# Designing a minibinder against invasion protein IalB

The target is invasion protein IalB from Jannaschia helgolandensis, or possibly one domain of it. Its site is a surface of strands and adjoining loops, faced here by an 82-residue helical minibinder.

Target sequence: MSVNGFRLFSLLMICAASIYWPQQSLAAVYEGWAVSCRNDACFAESTVLASDRTWLMTVRARATHPGAEVQVIVPAGVHIASGLFVGVPGGTVKQAQFVRCEARACEAQLKLSEAELLGWKRGRAAQVRYRPRVAVRPVAFELSLSGITAAIQDLEEKQ

Starting binder: MGFRISKELKEKLEAALNADLSEKELKKFVKSFMQETDKESAEQGGSDRAYDYMDKLFVLSLEKNSKEKIRELLRKFLKEFG

Folding the sequences together gives this model.
Amino acid sequence: MSVNGFRLFSLLMICAASIYWPQQSLAAVYEGWAVSCRNDACFAESTVLASDRTWLMTVRARATHPGAEVQVIVPAGVHIASGLFVGVPGGTVKQAQFVRCEARACEAQLKLSEAELLGWKRGRAAQVRYRPRVAVRPVAFELSLSGITAAIQDLEEKQ
Amino acid sequence: MGFRISKELKEKLEAALNADLSEKELKKFVKSFMQETDKESAEQGGSDRAYDYMDKLFVLSLEKNSKEKIRELLRKFLKEFG
């Protein structure tokens, strides 16, 4: 059983006081991954910061049965023509497909087959590479996969 | 479209191709070489072909049993940008 079983944290608390407890959504956290819901849409999310706290990437995943769909969000200015690549060592490297760019960020999408999702569930980290701007070297960094199995399982239970 | 790697980087690439590097050693070289090449290409005003070579080399470095493929790609890069 997952630590929080966040289906319901419901219930009247302590001292039987009938107080409306504010329903502040706390993301259920599974190591490097958090499951959160907004309205009726839930996803597993992980954010990568550089060592100087520069935002590098945010990933949002949801199960699609089979497999998963992964949203990859990076800072605006990314050199789209060079591509954005993600791979687990020993597995297949995939290119995320950019679908839109706005003032602050660009979004790319990545589909994982069931077999590829299993590779992510068994992996420690995915390797990521993209060029932030044409005049800047491509960045290469890890997306931690620790906790992704539990996060996806929780997400599926929340539907 | 005159991007070329520096004389120093060219000599490093030639040395790596002439050495009997293990797959692990070759992948270590590739990572360093890609960083140096991308740095030089940014200074010269980029090259799409050089970016493609570096992206492919990065991808290959994640694969098992990719030594010969990496060497072939490095030889082609040397001929074109060396």
């Amino acid at each position: 059983m997952s630590v929080n079983g966040f289906r319901l944290f419901s219930l009247l608390m302590i001292c039987a006081a009938s107080i409306y407890w504010p329903q502040q959504s706390l993301a259920a956290v599974y190591e490097g991954w958090a499951v959160s819901c907004r309205n009726d849409a839930c996803f597993a999310e992980s954010t990568v910061l550089a060592s100087d706290r520069t935002w590098l990437m945010t990933v949002r995943a949801r199960a699609t049965h089979p497999g998963a769909e992964v949203q990859v969000i990076v800072p605006a200015g990314v050199h789209i023509a060079s591509g954005l690549f993600v791979g687990v060592p020993g597995g297949t490297v995939k290119q995320a497909q950019f679908v839109r760019c706005e003032a602050r960020a660009c979004e790319a999408q990545l589909k994982l087959s069931e077999a590829e999702l299993l590779g992510w569930k068994r992996g420690r980290a995915a390797q990521v590479r993209y060029r932030p701007r044409v005049a800047v070297r491509p960045v290469a960094f890890e997306l931690s996969l620790s906790g992704i199995t539990a996060a996806i399982q929780d997400l599926e239970e929340k539907q | 479209m005159g991007f070329r790697i520096s004389k120093e980087l060219k000599e490093k690439l030639e040395a790596a191709l002439n050495a009997d590097l293990s797959e692990k050693e070759l992948k270590k070289f590739v990572k360093s070489f890609m960083q140096e090449t991308d740095k030089e290409s940014a200074e010269q005003g980029g090259s799409d072909r050089a970016y493609d070579y570096m992206d492919k080399l990065f991808v290959l470095s994640l694969e098992k049993n990719s030594k010969e493929k990496i060497r072939e790609l490095l030889r082609k890069f040397l001929k074109e940008f060396g």

The site includes the target's Phe85, Val93, Arg129 and Arg131, and a loop running through Val134 to Pro138. All structures and outcomes here are computational predictions, not measurements. Every substitution is in the binder, and each mutant is made from and compared with the baseline, the best design so far.

## Helix 3 and the target's strands

The first mutant is Phe58Tyr/Asn65Asp. Phe58, on helix 3, rests against the target's Arg129, while Asn65, in a loop, has no lasting contact. The pair gives a large gain in predicted affinity and becomes the baseline. Tyr58 also reaches the target's Phe85 and Gln127 and hydrogen-bonds to the backbone of Gln127 and Val128. Asp65 stays clear, but the binder's Asp48 gains a salt bridge to Arg131, and its Lys64 meets Gly90. Neither substitution can be credited alone.

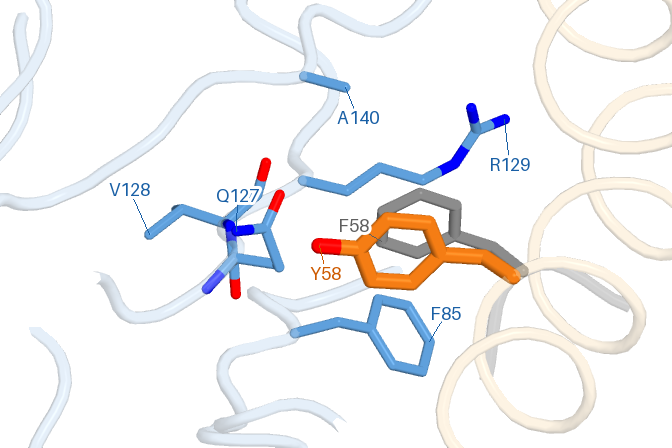
Phe58Tyr beside the target's Phe85, Gln127, Val128 and Arg129, with the old side chain gray, the new one orange and target residues blue. These views use one predicted model apiece and draw its polar contacts as dashes; the description keeps to bonds found in a majority of the models.

Asp55His replaces a helix 3 residue that lies against the target's Phe85 and forms a salt bridge with Arg129. This binder is expected to bind much less tightly. It has no reliable pose, perhaps because the bulkier, mostly neutral ring fits poorly beside the arginine.

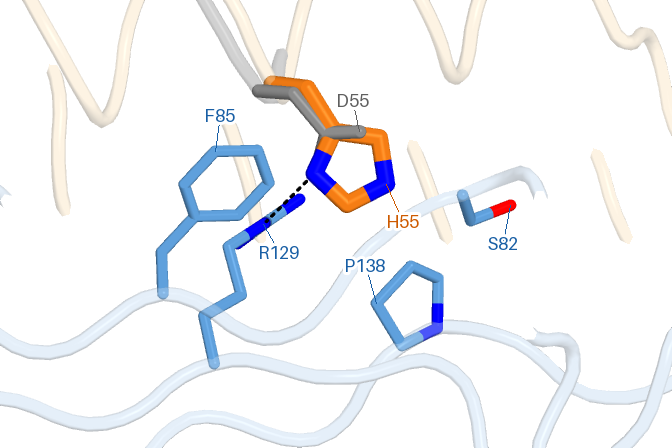
Asp55His near the target's Ser82, Phe85 and Arg129.

Val59Tyr, a helical turn further on, alters a side chain touching the target's Phe85 and Val93. Predicted affinity falls far below the baseline. Tyrosine keeps both partners and the binder's Tyr51 gains Val136, so the contacts do not explain the loss.

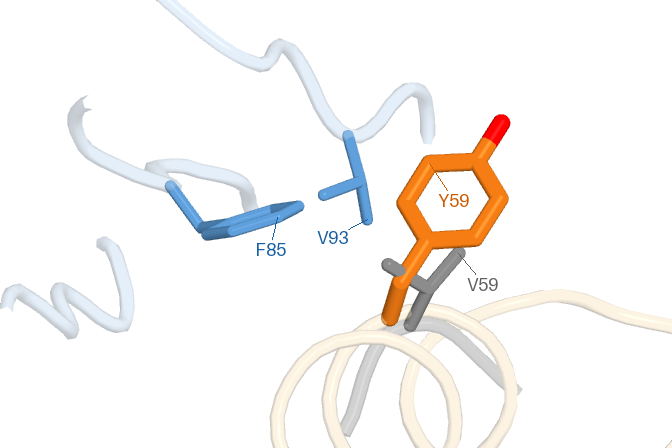
Val59Tyr with the target's Phe85 and Val93.

Asp55Leu returns to the aspartate contacting the target's Phe85 and Arg129. The result is a much weaker predicted hit, with no dependable pose. Leucine could suit the aromatic ring, but it probably leaves the arginine without a polar partner.

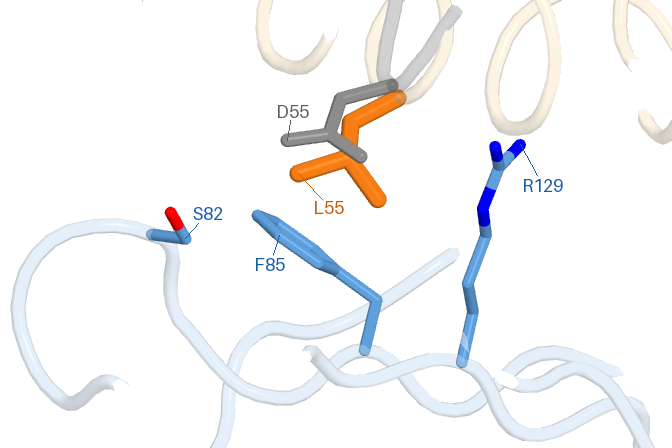
Asp55Leu near the target's Ser82, Phe85 and Arg129.

## Helix 2 and the loop around Arg137

Ala42Val enlarges a helix 2 residue that only grazes the target's Arg137. Predicted affinity drops sharply, and the complex cannot be placed with confidence. Valine branches close to the backbone and is a poorer helix former than alanine, either of which might matter.

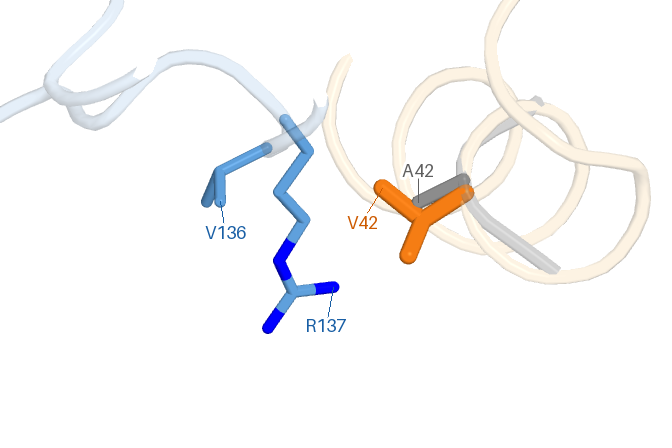
Ala42Val, overlaid on the baseline pose, beside the target's Val136 and Arg137.

Asp38Phe/Lys39Gly changes neighbors on the same helix. Asp38 forms a salt bridge with the target's Arg129 and touches Arg137 and Pro138, while Lys39 just brushes Arg137. The mutant is predicted to bind far less tightly, and its pose is uncertain. Losing the charge pair could be responsible, as could glycine loosening the helix.

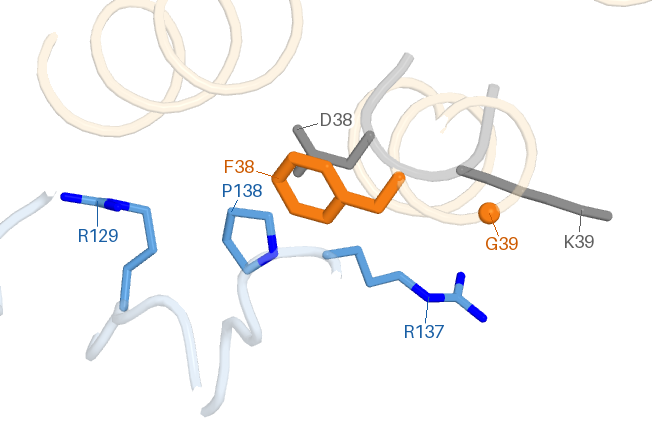
Asp38Phe/Lys39Gly with the target's Arg129, Arg137 and Pro138.

## Along helix 3, from Phe85 to Arg131

Tyr58Glu removes the ring that contacts the target's Phe85, Arg129 and the Gln127–Val128 stretch. Computed affinity decreases greatly. Glutamate retains only packing against Arg129, suggesting that an aromatic surface is worth more here than a complementary charge.

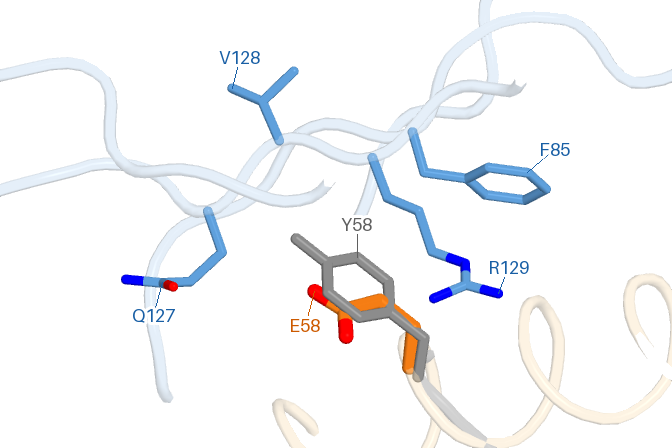
Tyr58Glu among the target's Phe85, Gln127, Val128 and Arg129.

In Asp48Glu/Val59Asp, the first position, early in helix 3, has a salt bridge to the target's Arg131, and the second sits against Phe85 and Val93. This is a far weaker hit in the prediction, without a settled pose. Burying a charge against nonpolar residues is a plausible cause, though the longer acid at 48 may contribute.

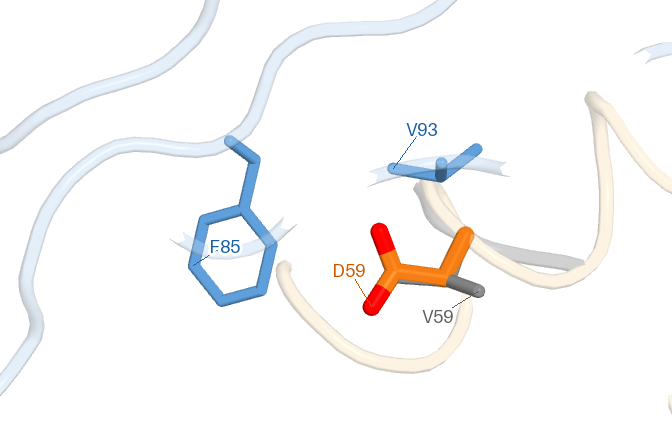
Val59Asp, overlaid on the baseline pose, with the target's Phe85 and Val93.

Asp48Leu changes only the aspartate paired with the target's Arg131. It brings a large predicted loss of affinity, and no trustworthy pose emerges. Leucine cannot accept a hydrogen bond, which this arginine may require.

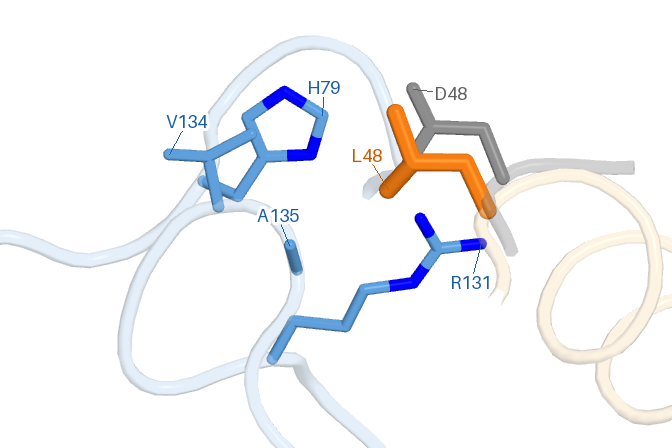
Asp48Leu near the target's His79, Arg131 and Val134.

Asp48Asn swaps that same salt-bridging acid for its amide. The binder is predicted to bind more tightly and becomes the baseline. Asn48 hydrogen-bonds to the target's Arg131, while the binder's Ala42 settles against Arg137 and its Tyr51 against Ala135 and Val136. Position 48 seems to need a polar group rather than a charge.

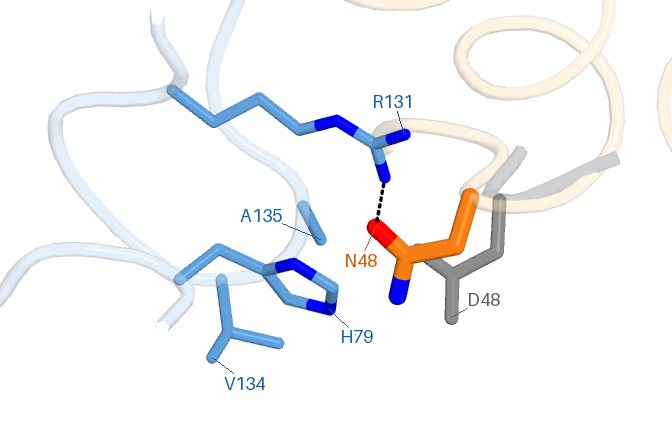
Asp48Asn near the target's His79, Arg131 and Val134.

## Around Arg129 and Arg131

Asp38Thr/Asp52Lys replaces two acids. Asp38 pairs with the target's Arg129 and touches Pro138, and Asp52, on helix 3, pairs with Arg131. Predicted affinity is greatly reduced, and the pose becomes unreliable. Both salt bridges are forfeited and lysine may repel Arg131, but the effects cannot be separated.

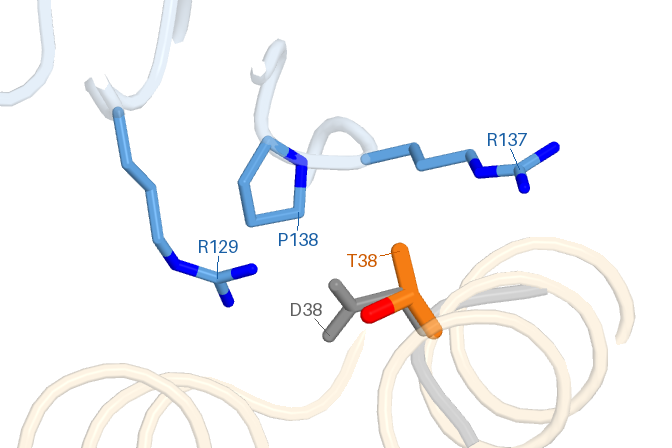
Asp38Thr, overlaid on the baseline pose, near the target's Arg129, Arg137 and Pro138.

Asp38Gln/Tyr51Asp alters Arg129's partner again, along with a helix 3 ring that spans the target's Arg131 and Ala135 through Pro138 and hydrogen-bonds to the Arg137 backbone. The mutant is a much weaker predicted hit. Gln38 hydrogen-bonds to Arg129 and still touches Pro138, but Asp51 reaches only Arg131. The binder's Ala42 also loses Arg137, and its Tyr58 loses Gln127. Reduced loop coverage and the missing charge at 38 are both likely costs.

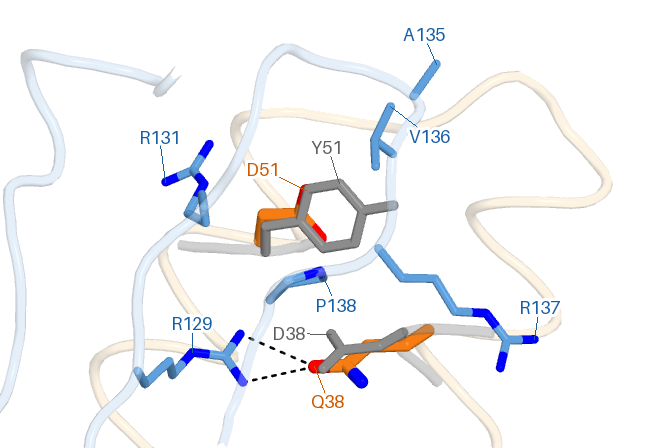
Asp38Gln/Tyr51Asp with the target's Arg129, Arg131 and Ala135 through Pro138.

Gln35Glu/Tyr58Phe changes a helix 2 residue that skims the target's Arg137, and removes the hydroxyl from the tyrosine bonded to the Gln127 and Val128 backbone. Predicted affinity rises greatly, making this the baseline. Glu35 has no persistent contact, while Phe58 packs against the target's Phe85, Gln127, Val128 and Arg129. The binder's Leu62 gains Gly87, and its Tyr51 trades Ala135, Val136 and the Arg137 hydrogen bond for Val134.

Position 58 has now gone in both directions with a predicted gain, each time beside a new acid. The hydroxyl looks dispensable, and the added negative charge may help near an arginine-rich site, though no mutant isolates that effect.

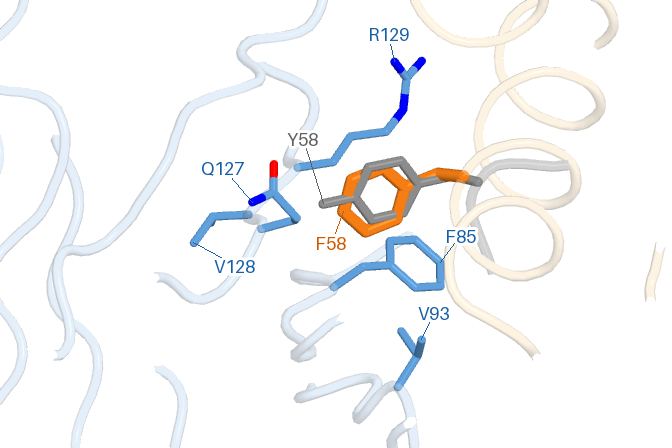
Tyr58Phe among the target's Phe85, Gln127, Val128 and Arg129.

Asn48Ser/Asp55Asn involves the hydrogen bond from 48 to the target's Arg131 and the aspartate that touches Phe85 and now bridges both arginines. The mutant is expected to bind about as tightly as the baseline and is not kept. Ser48 preserves its hydrogen bond, and Asn55 stays on Phe85 while bonding to Arg129 and the Ser82 backbone, although the binder's Asp52 loses its salt bridge. Small polar groups apparently suffice at both positions.

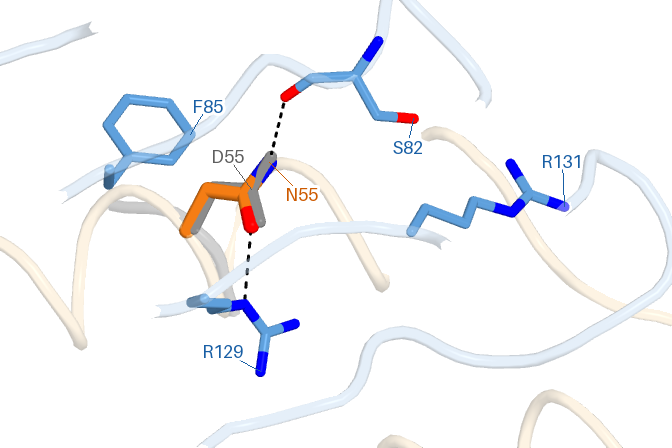
Asp55Asn with the target's Ser82, Phe85, Arg129 and Arg131.

## The rim from Val134 to Pro138

Asp38Asn/Gly46Tyr combines the acid contacting the target's Arg129, Arg137 and Pro138 with a loop glycine that barely reaches Val134. Modelled affinity falls far below the baseline. Asn38 keeps Arg137 and Pro138 but loses Arg129. Tyr46 meets Ala135 and Val136, while the binder's Ala42 loses Arg137 and its Tyr51 loses Val134. The broken salt bridge is a likely cause, though the binder's loop may also need glycine's flexibility.

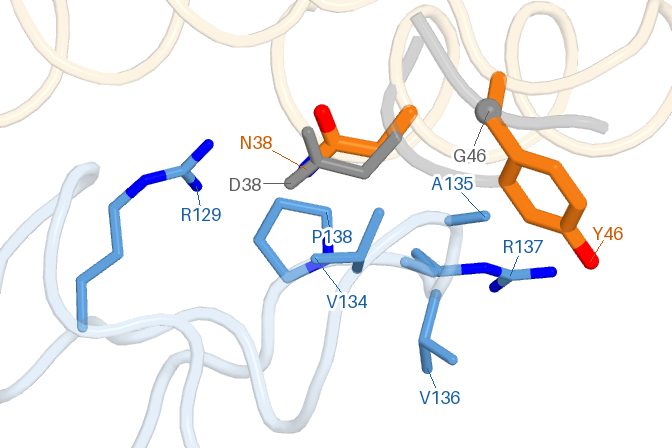
Asp38Asn/Gly46Tyr with the target's Arg129 and Val134 through Pro138.

Ala42Lys/Lys64Arg changes residues resting on the target's Arg137 and Gly90, respectively. It is a comparable predicted hit, so the baseline stands. Lys42 extends along Ala135, Val136 and Arg137, Arg64 stays on Gly90, and the binder's Tyr51 loses Val134. Since lysine is tolerated at 42, valine's problem was probably branching rather than size.

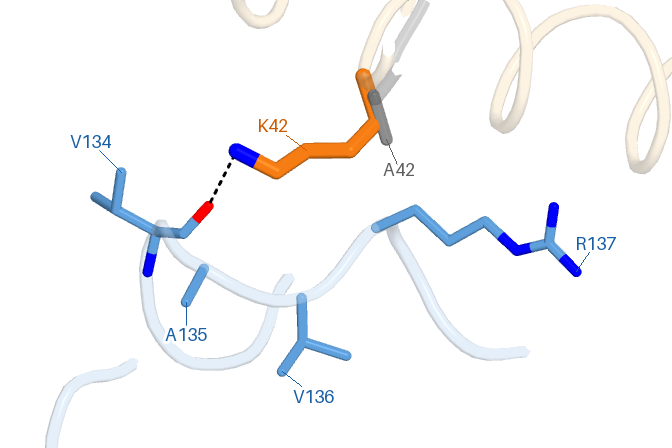
Ala42Lys beside the target's Val134 through Arg137.

Glu35Lys/Tyr51Phe reverses a charge with no stable target contact and trims the ring touching the target's Arg131, Val134 and Pro138. Predicted affinity is about level, and the baseline is retained. Lys35 remains uninvolved, while Phe51 covers Arg131, Ala135, Val136 and Pro138. The hydroxyl at 51 appears optional, and the result weakens the case for negative charge at 35.

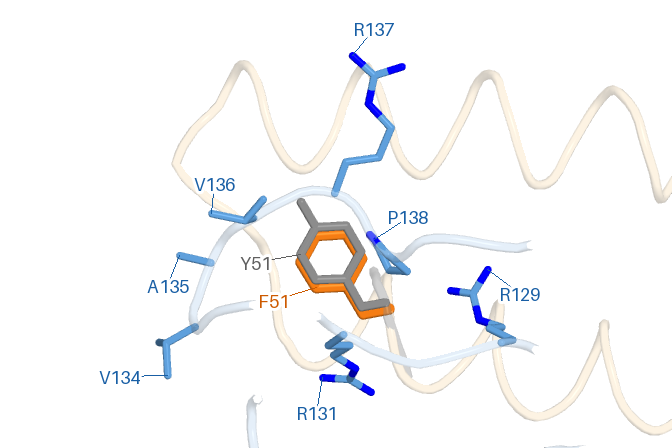
Tyr51Phe with the target's Arg131 and Val134 through Pro138.

## What IalB wants from a binder

The best design carries Gln35Glu/Asp48Asn/Asn65Asp, with position 58 back at its original phenylalanine. It has a confidently modelled interface and is predicted to bind far more tightly than the starting binder.

Final binder: MGFRISKELKEKLEAALNADLSEKELKKFVKSFMEETDKESAEQGGSNRAYDYMDKLFVLSLEKDSKEKIRELLRKFLKEFG

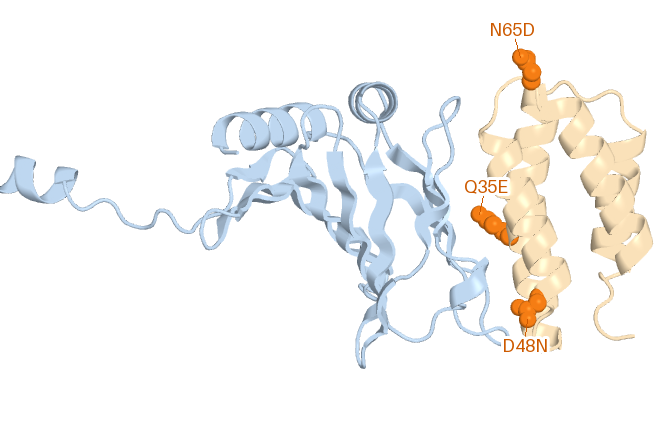
The final complex, with the target pale blue, the binder pale orange and side chains that differ from the start as orange spheres.

The predictions favor polar partners for the target's Arg129 and Arg131. These are aspartate at binder positions 38 and 52, asparagine at 48 and aspartate at 55, with serine at 48 and asparagine at 55 tolerated together. Every mutant lacking Asp38 fares much worse, although each carries a second substitution, as does the one lacking Asp52.

They also favor aromatic rings at 58, over the target's Phe85 and Arg129, and at 51, between Arg131 and the Pro138 loop. A compact valine at 59 suits Phe85 and Val93. Leu62, never varied, adds packing and a backbone hydrogen bond to the target's Gly90.

The predictions argue against leucine at 48 or 55, histidine at 55, valine at 42, glutamate at 58 and tyrosine at 59. On the less direct evidence of paired substitutions, they also discourage aspartate at 51 or 59 and lysine at 52.